# A nanobody interface with ribonuclease P protein component 4

The target, ribonuclease P protein component 4, has the sequence: MRRNRGKKPEHQIRIAKERILILFDEAAKMVKEDSALANRYVALARKIGMRYNVRLPTNLKRKVCKYCKAFLQPGVTSSVRLKNGCVRVKCFNCNKMIFYPLRQRDK

The starting binder, a nanobody of 116 residues, is: EVKLVESGGGLVQPGGSLRLSCAASGSSSSLFFMGWYRQTPGKQRDLVADILRGFPTTYGDSVKGRFTISRDNTKNTVYLQMNSLKPEDTAVYYCYGLSVRGGTYWGQGTQVTVSS

In silico complex, binder last:
């Protein structure tokens, strides 16, 4: 998909990234007390990313269930296991399994 | 620091209307996201509505079409217009907001009771 790279001022993109990080941080703080609000915060972060064409970094994308969009906190709303060279994540909201390769090197 | 104060709750008959207000004071210009929760006795908190500047408003399924959230950005005040109220709307309604510096702020709640 070709994008018009000149339409989003850099300061708007920087603000969007900051707000996305705040929302994920707040979701993590509250997920034990109120998973519904944690889920709403990450839904808002996704909306901000789509509005300003800001992709979530991989570490944040993996904190959201790709099936039901719930916020994933290991030991609270998900479980994480290593098996057969993969990271296996079970979402407790929808009970689906998500498979990732073992950790990739950061760029 | 931000302080949120709700008002406008009360007793109303089924089919009636109420308008809730949530006034933010202190460093209130730092709030980029505001909304309403409600707490019904014996049930989990229910997400009612929220507003982020520049985005469509969001509503819970049980209130969609009956409630309208709005925000006066010059006063950092959020309103919840509640129409066609039903007994199941009875709850304590809490305003909340999220700061650009981080941190979620909550009001103390306002009681809404829908009963004949």
């Amino acid at each position: 998909m070709r994008r018009n790279r000149g339409k989003k001022p850099e300061h708007q993109i920087r603000i969007a990234k900051e707000r996305i990080l705040i929302l994920f941080d707040e979701a993590a703080k509250m997920v034990k007390e109120d998973s519904a609000l944690a889920n709403r915060y990450v839904a808002l972060a996704r909306k901000i990313g789509m509005r300003y064409n800001v992709r979530l970094p991989t570490n944040l994308k993996r904190k959201v269930c790709k099936y039901c969009k719930a916020f994933l906190q290991p030991g609270v709303t998900s479980s994480v296991r290593l098996k057969n060279g993969c990271v296996r994540v079970k979402c407790f909201n929808c009970n689906k399994m998500i498979f990732y390769p073992l950790r990739q090197r950061d760029k | 620091e931000v302080k949120l104060v709700e008002s406008g709750g009360g007793l109303v008959q089924p089919g009636g209307s109420l308008r809730l207000s949530c006034a933010a004071s202190g460093s209130s210009s730092s709030l980029f996201f505001m909304g309403w929760y409600r707490q019904t006795p014996g049930k989990q908190r229910d997400l009612v509505a929220d507003i982020l500047r520049g985005f469509p408003t969001t509503y819970g399924d049980s209130v969609k079409g009956r409630f309208t959230i709005s925000r006066d950005n010059t006063k950092n005040t959020v309103y919840l217009q509640m129409n066609s109220l039903k007994p199941e709307d009875t709850a304590v309604y809490y305003c909340y907001g999220l700061s650009v510096r981080g941190g979620t702020y909550w009001g103390q709640g306002t009681q809404v009771t829908v009963s004949s």

The site is largely helical, spanning target R19 to Y52, and mixes charged side chains with nonpolar and aromatic ones. Numbering is sequential along each chain and follows no antibody scheme. All structures, and the effects inferred from them, are computed rather than measured. Each round changes the current lead, initially the starting binder, and is compared with it.

## CDR1 and CDR3 from target R19 to E26

Round 1 makes F32Q/V100F. In CDR1, F32 rests against target R19, I22 and L23, while V100 in CDR3 grazes R19 and I22. The binder bearing both changes is predicted to stick about as well as the current lead, which stays. Q32 only brushes R19, but F100 takes over the patch, so one ring may substitute for the other.

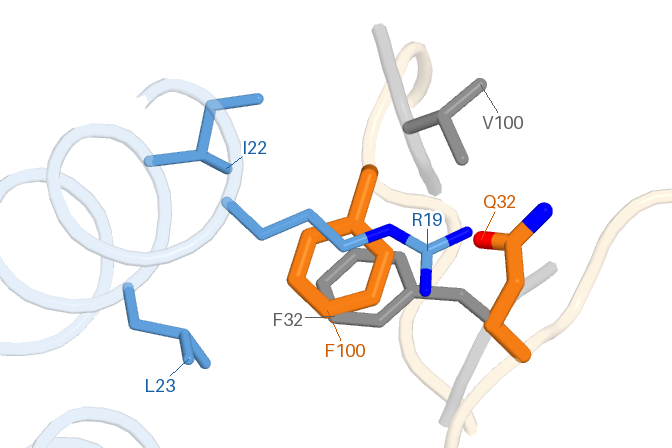
F32Q/V100F beside target R19, I22 and L23, with old side chains gray, new ones orange and target residues blue. Each close-up shows one of several predicted models, with close polar atoms joined by dashes; the discussion ignores those that don't recur across predictions.

Round 2 tries S99R/G103V. S99 skims target I22, and the backbone of G103 hydrogen-bonds to target E26. The variant behaves in the model as a severely compromised binder. R99 adds no contact and V103 loses the bond. Valine may restrict a backbone that needs glycine's freedom, although either change could be responsible.

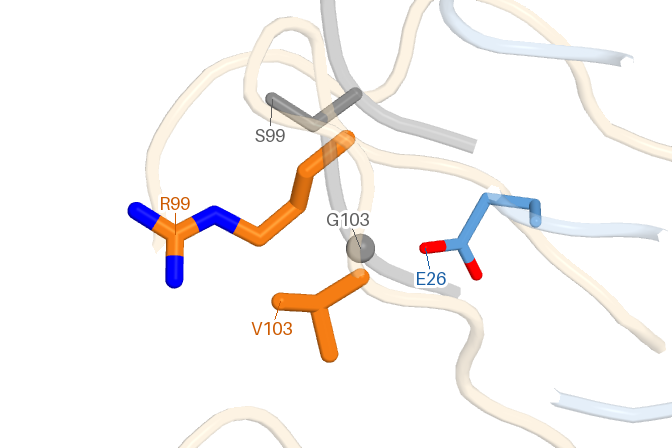
S99R/G103V, with target E26.

Round 3 introduces T104D. The threonine hydrogen-bonds to target E26 through backbone and side chain, and also to target Y41. The variant's predicted hold is far looser than the current lead's. No reliable pose emerges, plausibly because aspartate replaces a hydrogen-bond donor with a negative charge that repels E26.

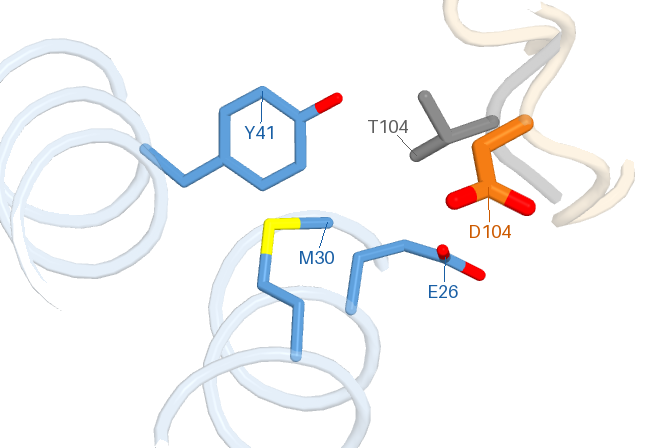
T104D laid onto the earlier pose, with target E26, M30 and Y41.

## The core and the aromatic contacts

Round 4 makes M34I, at a CDR1 position with no steady target contact. The binder bearing it is predicted to stick better and becomes the current lead. I34 makes no steady contact either. Elsewhere, binder R45 meets target D34 and binder Y96 meets target Y41, while a few other contacts lapse. Position 34 usually faces a nanobody's core, so the effect may be indirect.

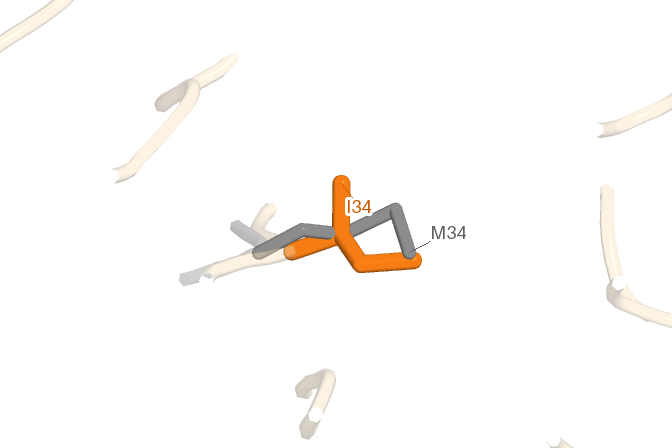
M34I, with no target residue close enough to draw.

Round 5 tests F55L in CDR2, where the ring lies against target K47, I48, R51 and Y52. The variant is modelled as a much poorer binder. Leucine retains K47 and R51 but loses I48 and Y52, suggesting that this surface needs the breadth of an aromatic ring.

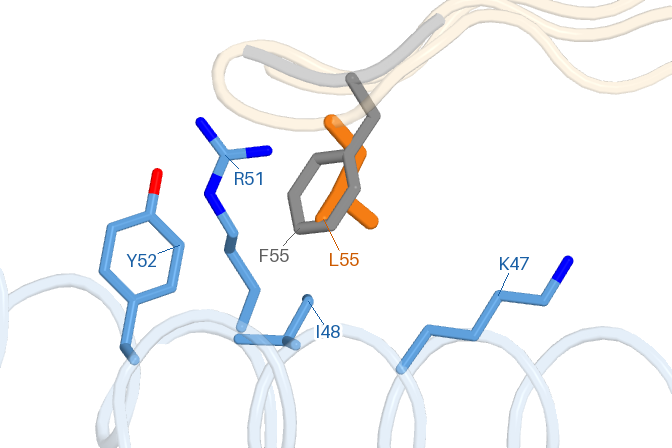
F55L beside target K47, I48, R51 and Y52.

Round 6 brings in L98D, replacing a CDR3 leucine that contacts target L23, E26 and Y41. Against the current lead, the computed hold is far looser. The variant finds no dependable pose, probably because it would bury a carboxylate in a largely nonpolar patch beside acidic E26.

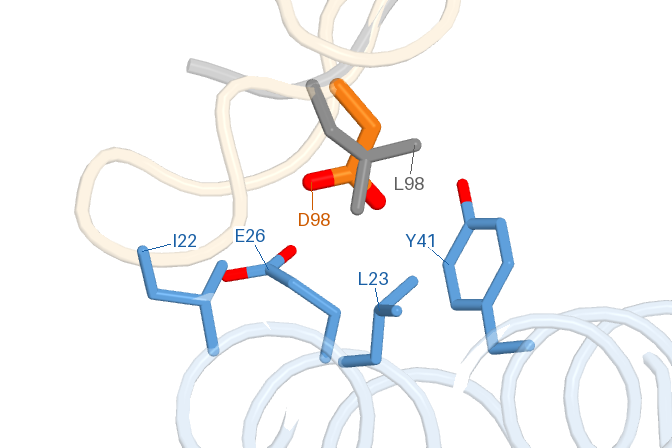
L98D laid onto the earlier pose, with target I22, L23, E26 and Y41.

Round 7 combines F55Y/Y96H. F55 covers target K47, I48, R51 and Y52, and Y96 leans on target L37 and Y41. This binder is expected to stick less well than the current lead. Y55 preserves the ring's contacts, whereas H96 hydrogen-bonds to Y41 but leaves L37, and binder T104 loses its bonds to target E26. Histidine looks the likelier cause, though it is not tested alone.

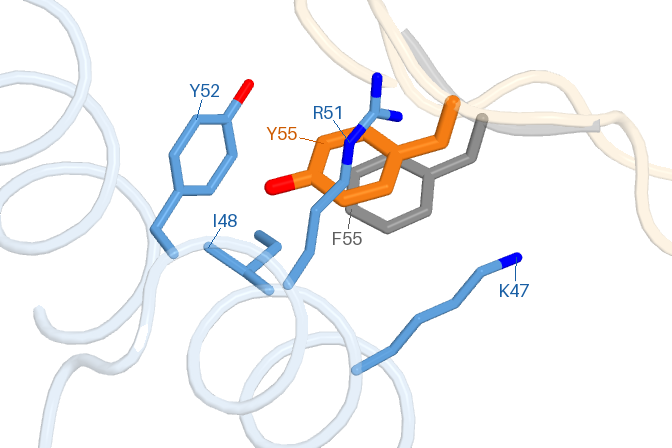
F55Y beside target K47, I48, R51 and Y52.

Round 8 pairs F32L/Y96F, altering the rings that meet target R19, I22 and L23, and target L37 and Y41, respectively. The prediction is a badly compromised binder. L32 keeps only R19, and F96 has no steady contact. Both nonpolar patches lose cover, so the cost cannot be assigned to one change.

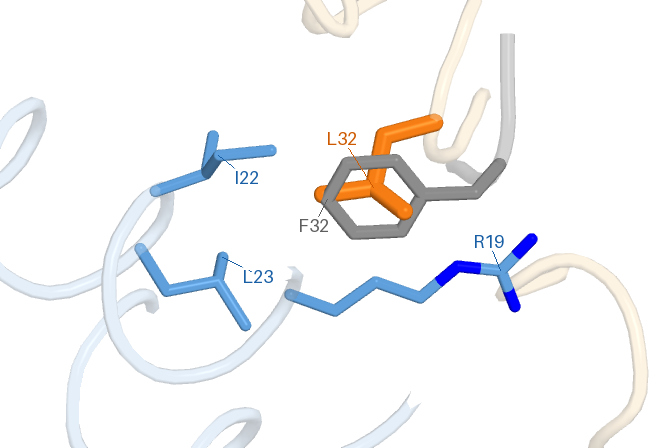
F32L beside target R19, I22 and L23.

Round 9 makes F32Y/L52M. F32 again starts on target R19, I22 and L23, and binder L52 touches target I48. The modelled hold is much looser than the current lead's. M52 keeps I48, but Y32 retains only R19, and T104 loses its backbone bond to target E26. The added hydroxyl may suit the I22 and L23 patch poorly, though methionine could contribute.

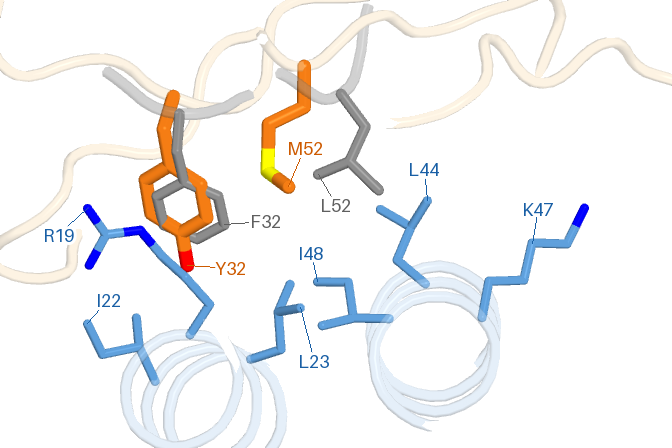
F32Y/L52M among target R19, I22, L23, L44, K47 and I48.

## Around target R19 and R51

Round 10 tries V100N, where valine makes only glancing contact with target R19 and I22. The binder bearing V100N is predicted to stick better, and it replaces the current lead. Asparagine hydrogen-bonds to R19, and its amide oxygen is plausibly a better partner for arginine than a nonpolar side chain at the patch's edge.

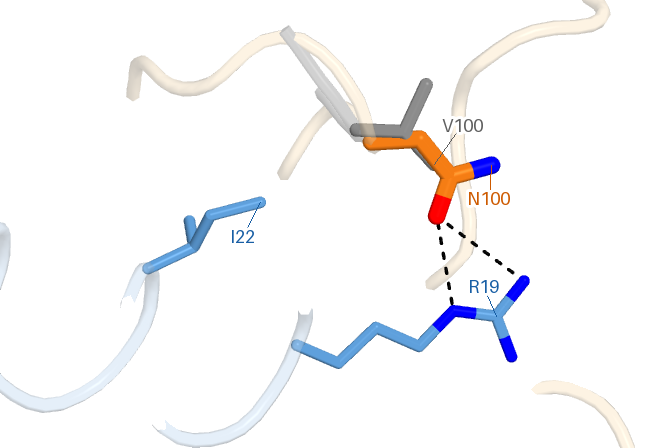
V100N beside target R19 and I22.

Round 11 introduces G54L/F55I. The G54 backbone hydrogen-bonds to target R51, next to the F55 ring on K47, I48, R51 and Y52. The variant is computed to be a far weaker binder. L54 contacts target Y52 and shifts its backbone bond there, while I55 keeps only I48 and R51. The new contacts apparently cannot make up for losing the glycine and the ring.

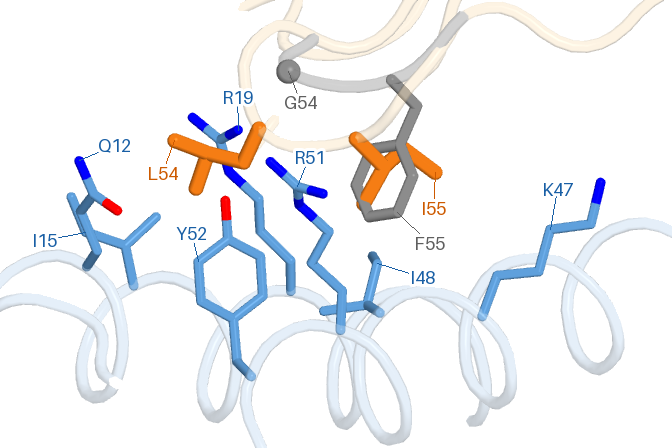
G54L/F55I, with target Q12, I15, R19, K47, I48, R51 and Y52.

Round 12 repeats F55L, now with N100 present and the ring still on target K47, I48, R51 and Y52. The predicted hold is looser than the current lead's. Leucine misses Y52, and binder G54 loses its bond to R51. The penalty is smaller than in round 5, but again suggests that leucine covers too little.

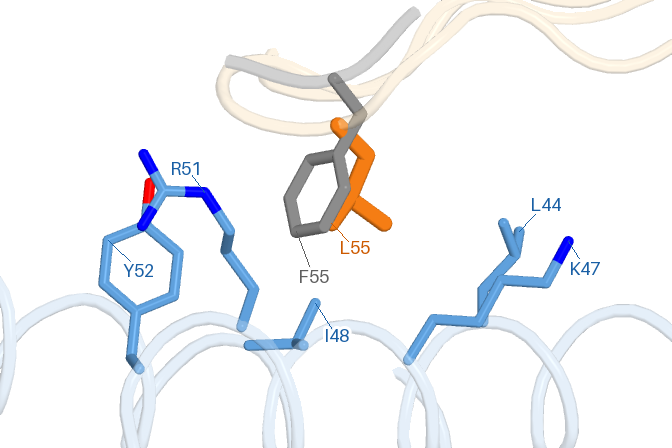
F55L, with target L44, K47, I48, R51 and Y52.

Round 13 makes G54Y alone, at the glycine whose backbone bonds to target R51. This binder is expected to stick far less well. The bond disappears, and tyrosine merely grazes target R51 and Y52. The loop may need glycine's small size or flexibility.

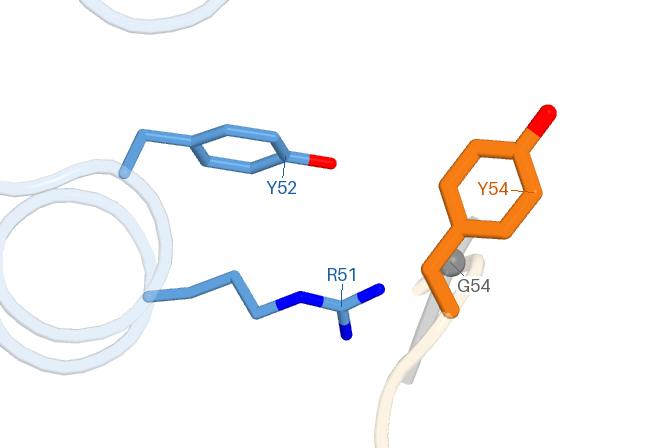
G54Y beside target R51 and Y52.

Round 14 joins G54F/Y96D, changing that same glycine and the tyrosine on target L37 and Y41. The variant is modelled as a greatly compromised binder. F54 keeps the backbone bond to target R51. D96 hydrogen-bonds to Y41 but gives up the ring's packing, and the salt bridge from binder R45 to target D34 breaks. Bulk at 54 and charge at 96 could each be costly.

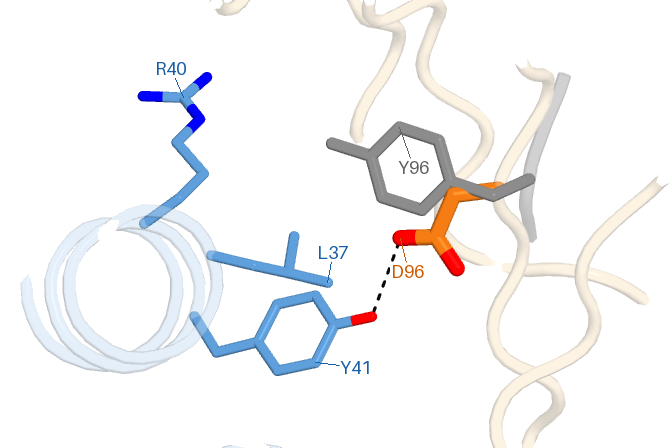
Y96D beside target L37, R40 and Y41.

## CDR3 along target I22 and E26

Round 15 tests S99R/N100L. S99 brushes target I22, and N100 hydrogen-bonds to target R19. The computed hold is far looser than the current lead's. L100 trades that bond for packing on I22, while R99 still only brushes I22. S99R also features in round 2, and a positive charge near R19 may be unfavorable, but it is never isolated.

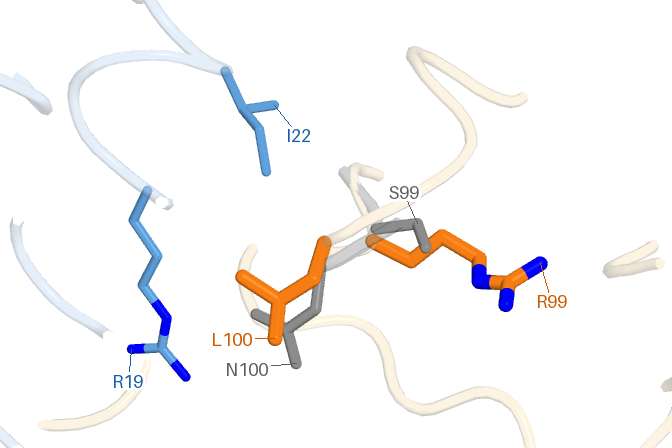
S99R/N100L beside target R19 and I22.

Round 16 returns to L98D, with the leucine now resting on target E26 and Y41. The binder bearing it is predicted to stick much less well. Again no reliable pose forms, consistent with an acid being unwelcome beside E26.

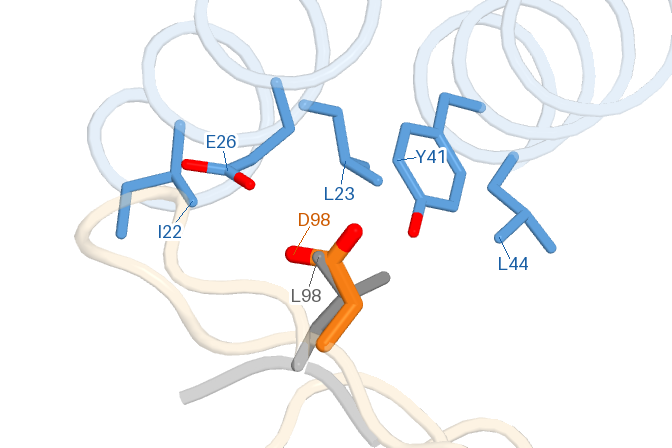
L98D laid onto the earlier pose, with target I22, L23, E26, Y41 and L44.

Round 17 makes G103L alone, replacing the glycine whose backbone bonds to target E26. The model gives a severely weakened binder. The pose shifts, L103 makes no steady contact, T104 loses its backbone bond to E26, and F55 leaves target Y52. As with valine, a side chain here seems to disturb the close approach to E26.

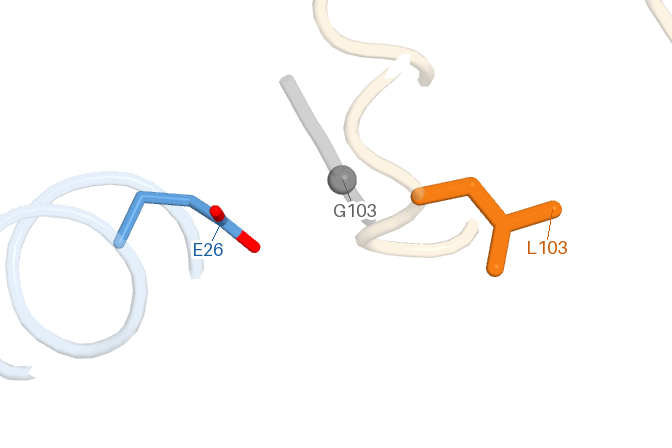
G103L, with target E26.

## The helix bearing target R40 and L44

Round 18 combines F33V/T58S. F33 packs against target L44, and T58 lightly touches target R40 and K47. The predicted hold is firmer, and the variant becomes the current lead. V33 retains L44, and S58 hydrogen-bonds to both R40 and K47. Binder L98 regains target I22 and L23, although N100 loses its bond to R19. Smaller side chains may let the surfaces settle together, but neither change can take sole credit.

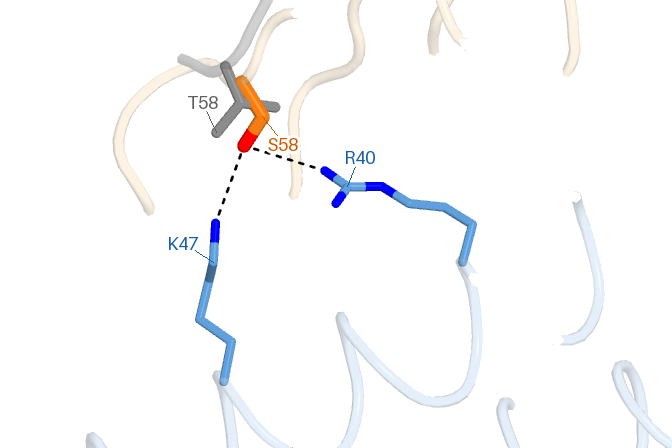
T58S beside target R40 and K47.

## The interface as a whole

The best design carries F33V/M34I/T58S/V100N and is predicted, with a confident pose, to bind far better than the start: EVKLVESGGGLVQPGGSLRLSCAASGSSSSLFVIGWYRQTPGKQRDLVADILRGFPTSYGDSVKGRFTISRDNTKNTVYLQMNSLKPEDTAVYYCYGLSNRGGTYWGQGTQVTVSS

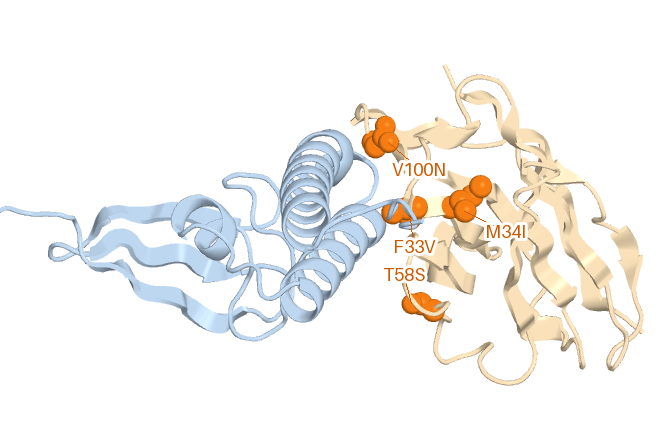
The final complex, with the target pale blue, the binder pale orange and the changed side chains as orange spheres.

The predictions favor nonpolar cover of the target helices: binder L98 on I22, L23, E26 and Y41, a phenylalanine on R19, I22 and L23 (from position 32, or possibly 100), Y96 on L37 and Y41, and an aromatic ring at 55 across K47, I48, R51 and Y52. Valine at 33 suffices for target L44, and isoleucine is preferred to methionine at 34.

Among polar contacts, they favor binder G103 and T104 bonding to target E26, G54 beside target R51, and neutral polar side chains at 58 and 100. Salt bridges from binder D50 to target R40 and binder R45 to target D34 complete the modelled interface, though neither position is varied. The clearest things to avoid are aspartate at 98 or 104, bulky side chains at 54 or 103, and an aliphatic replacement for F55.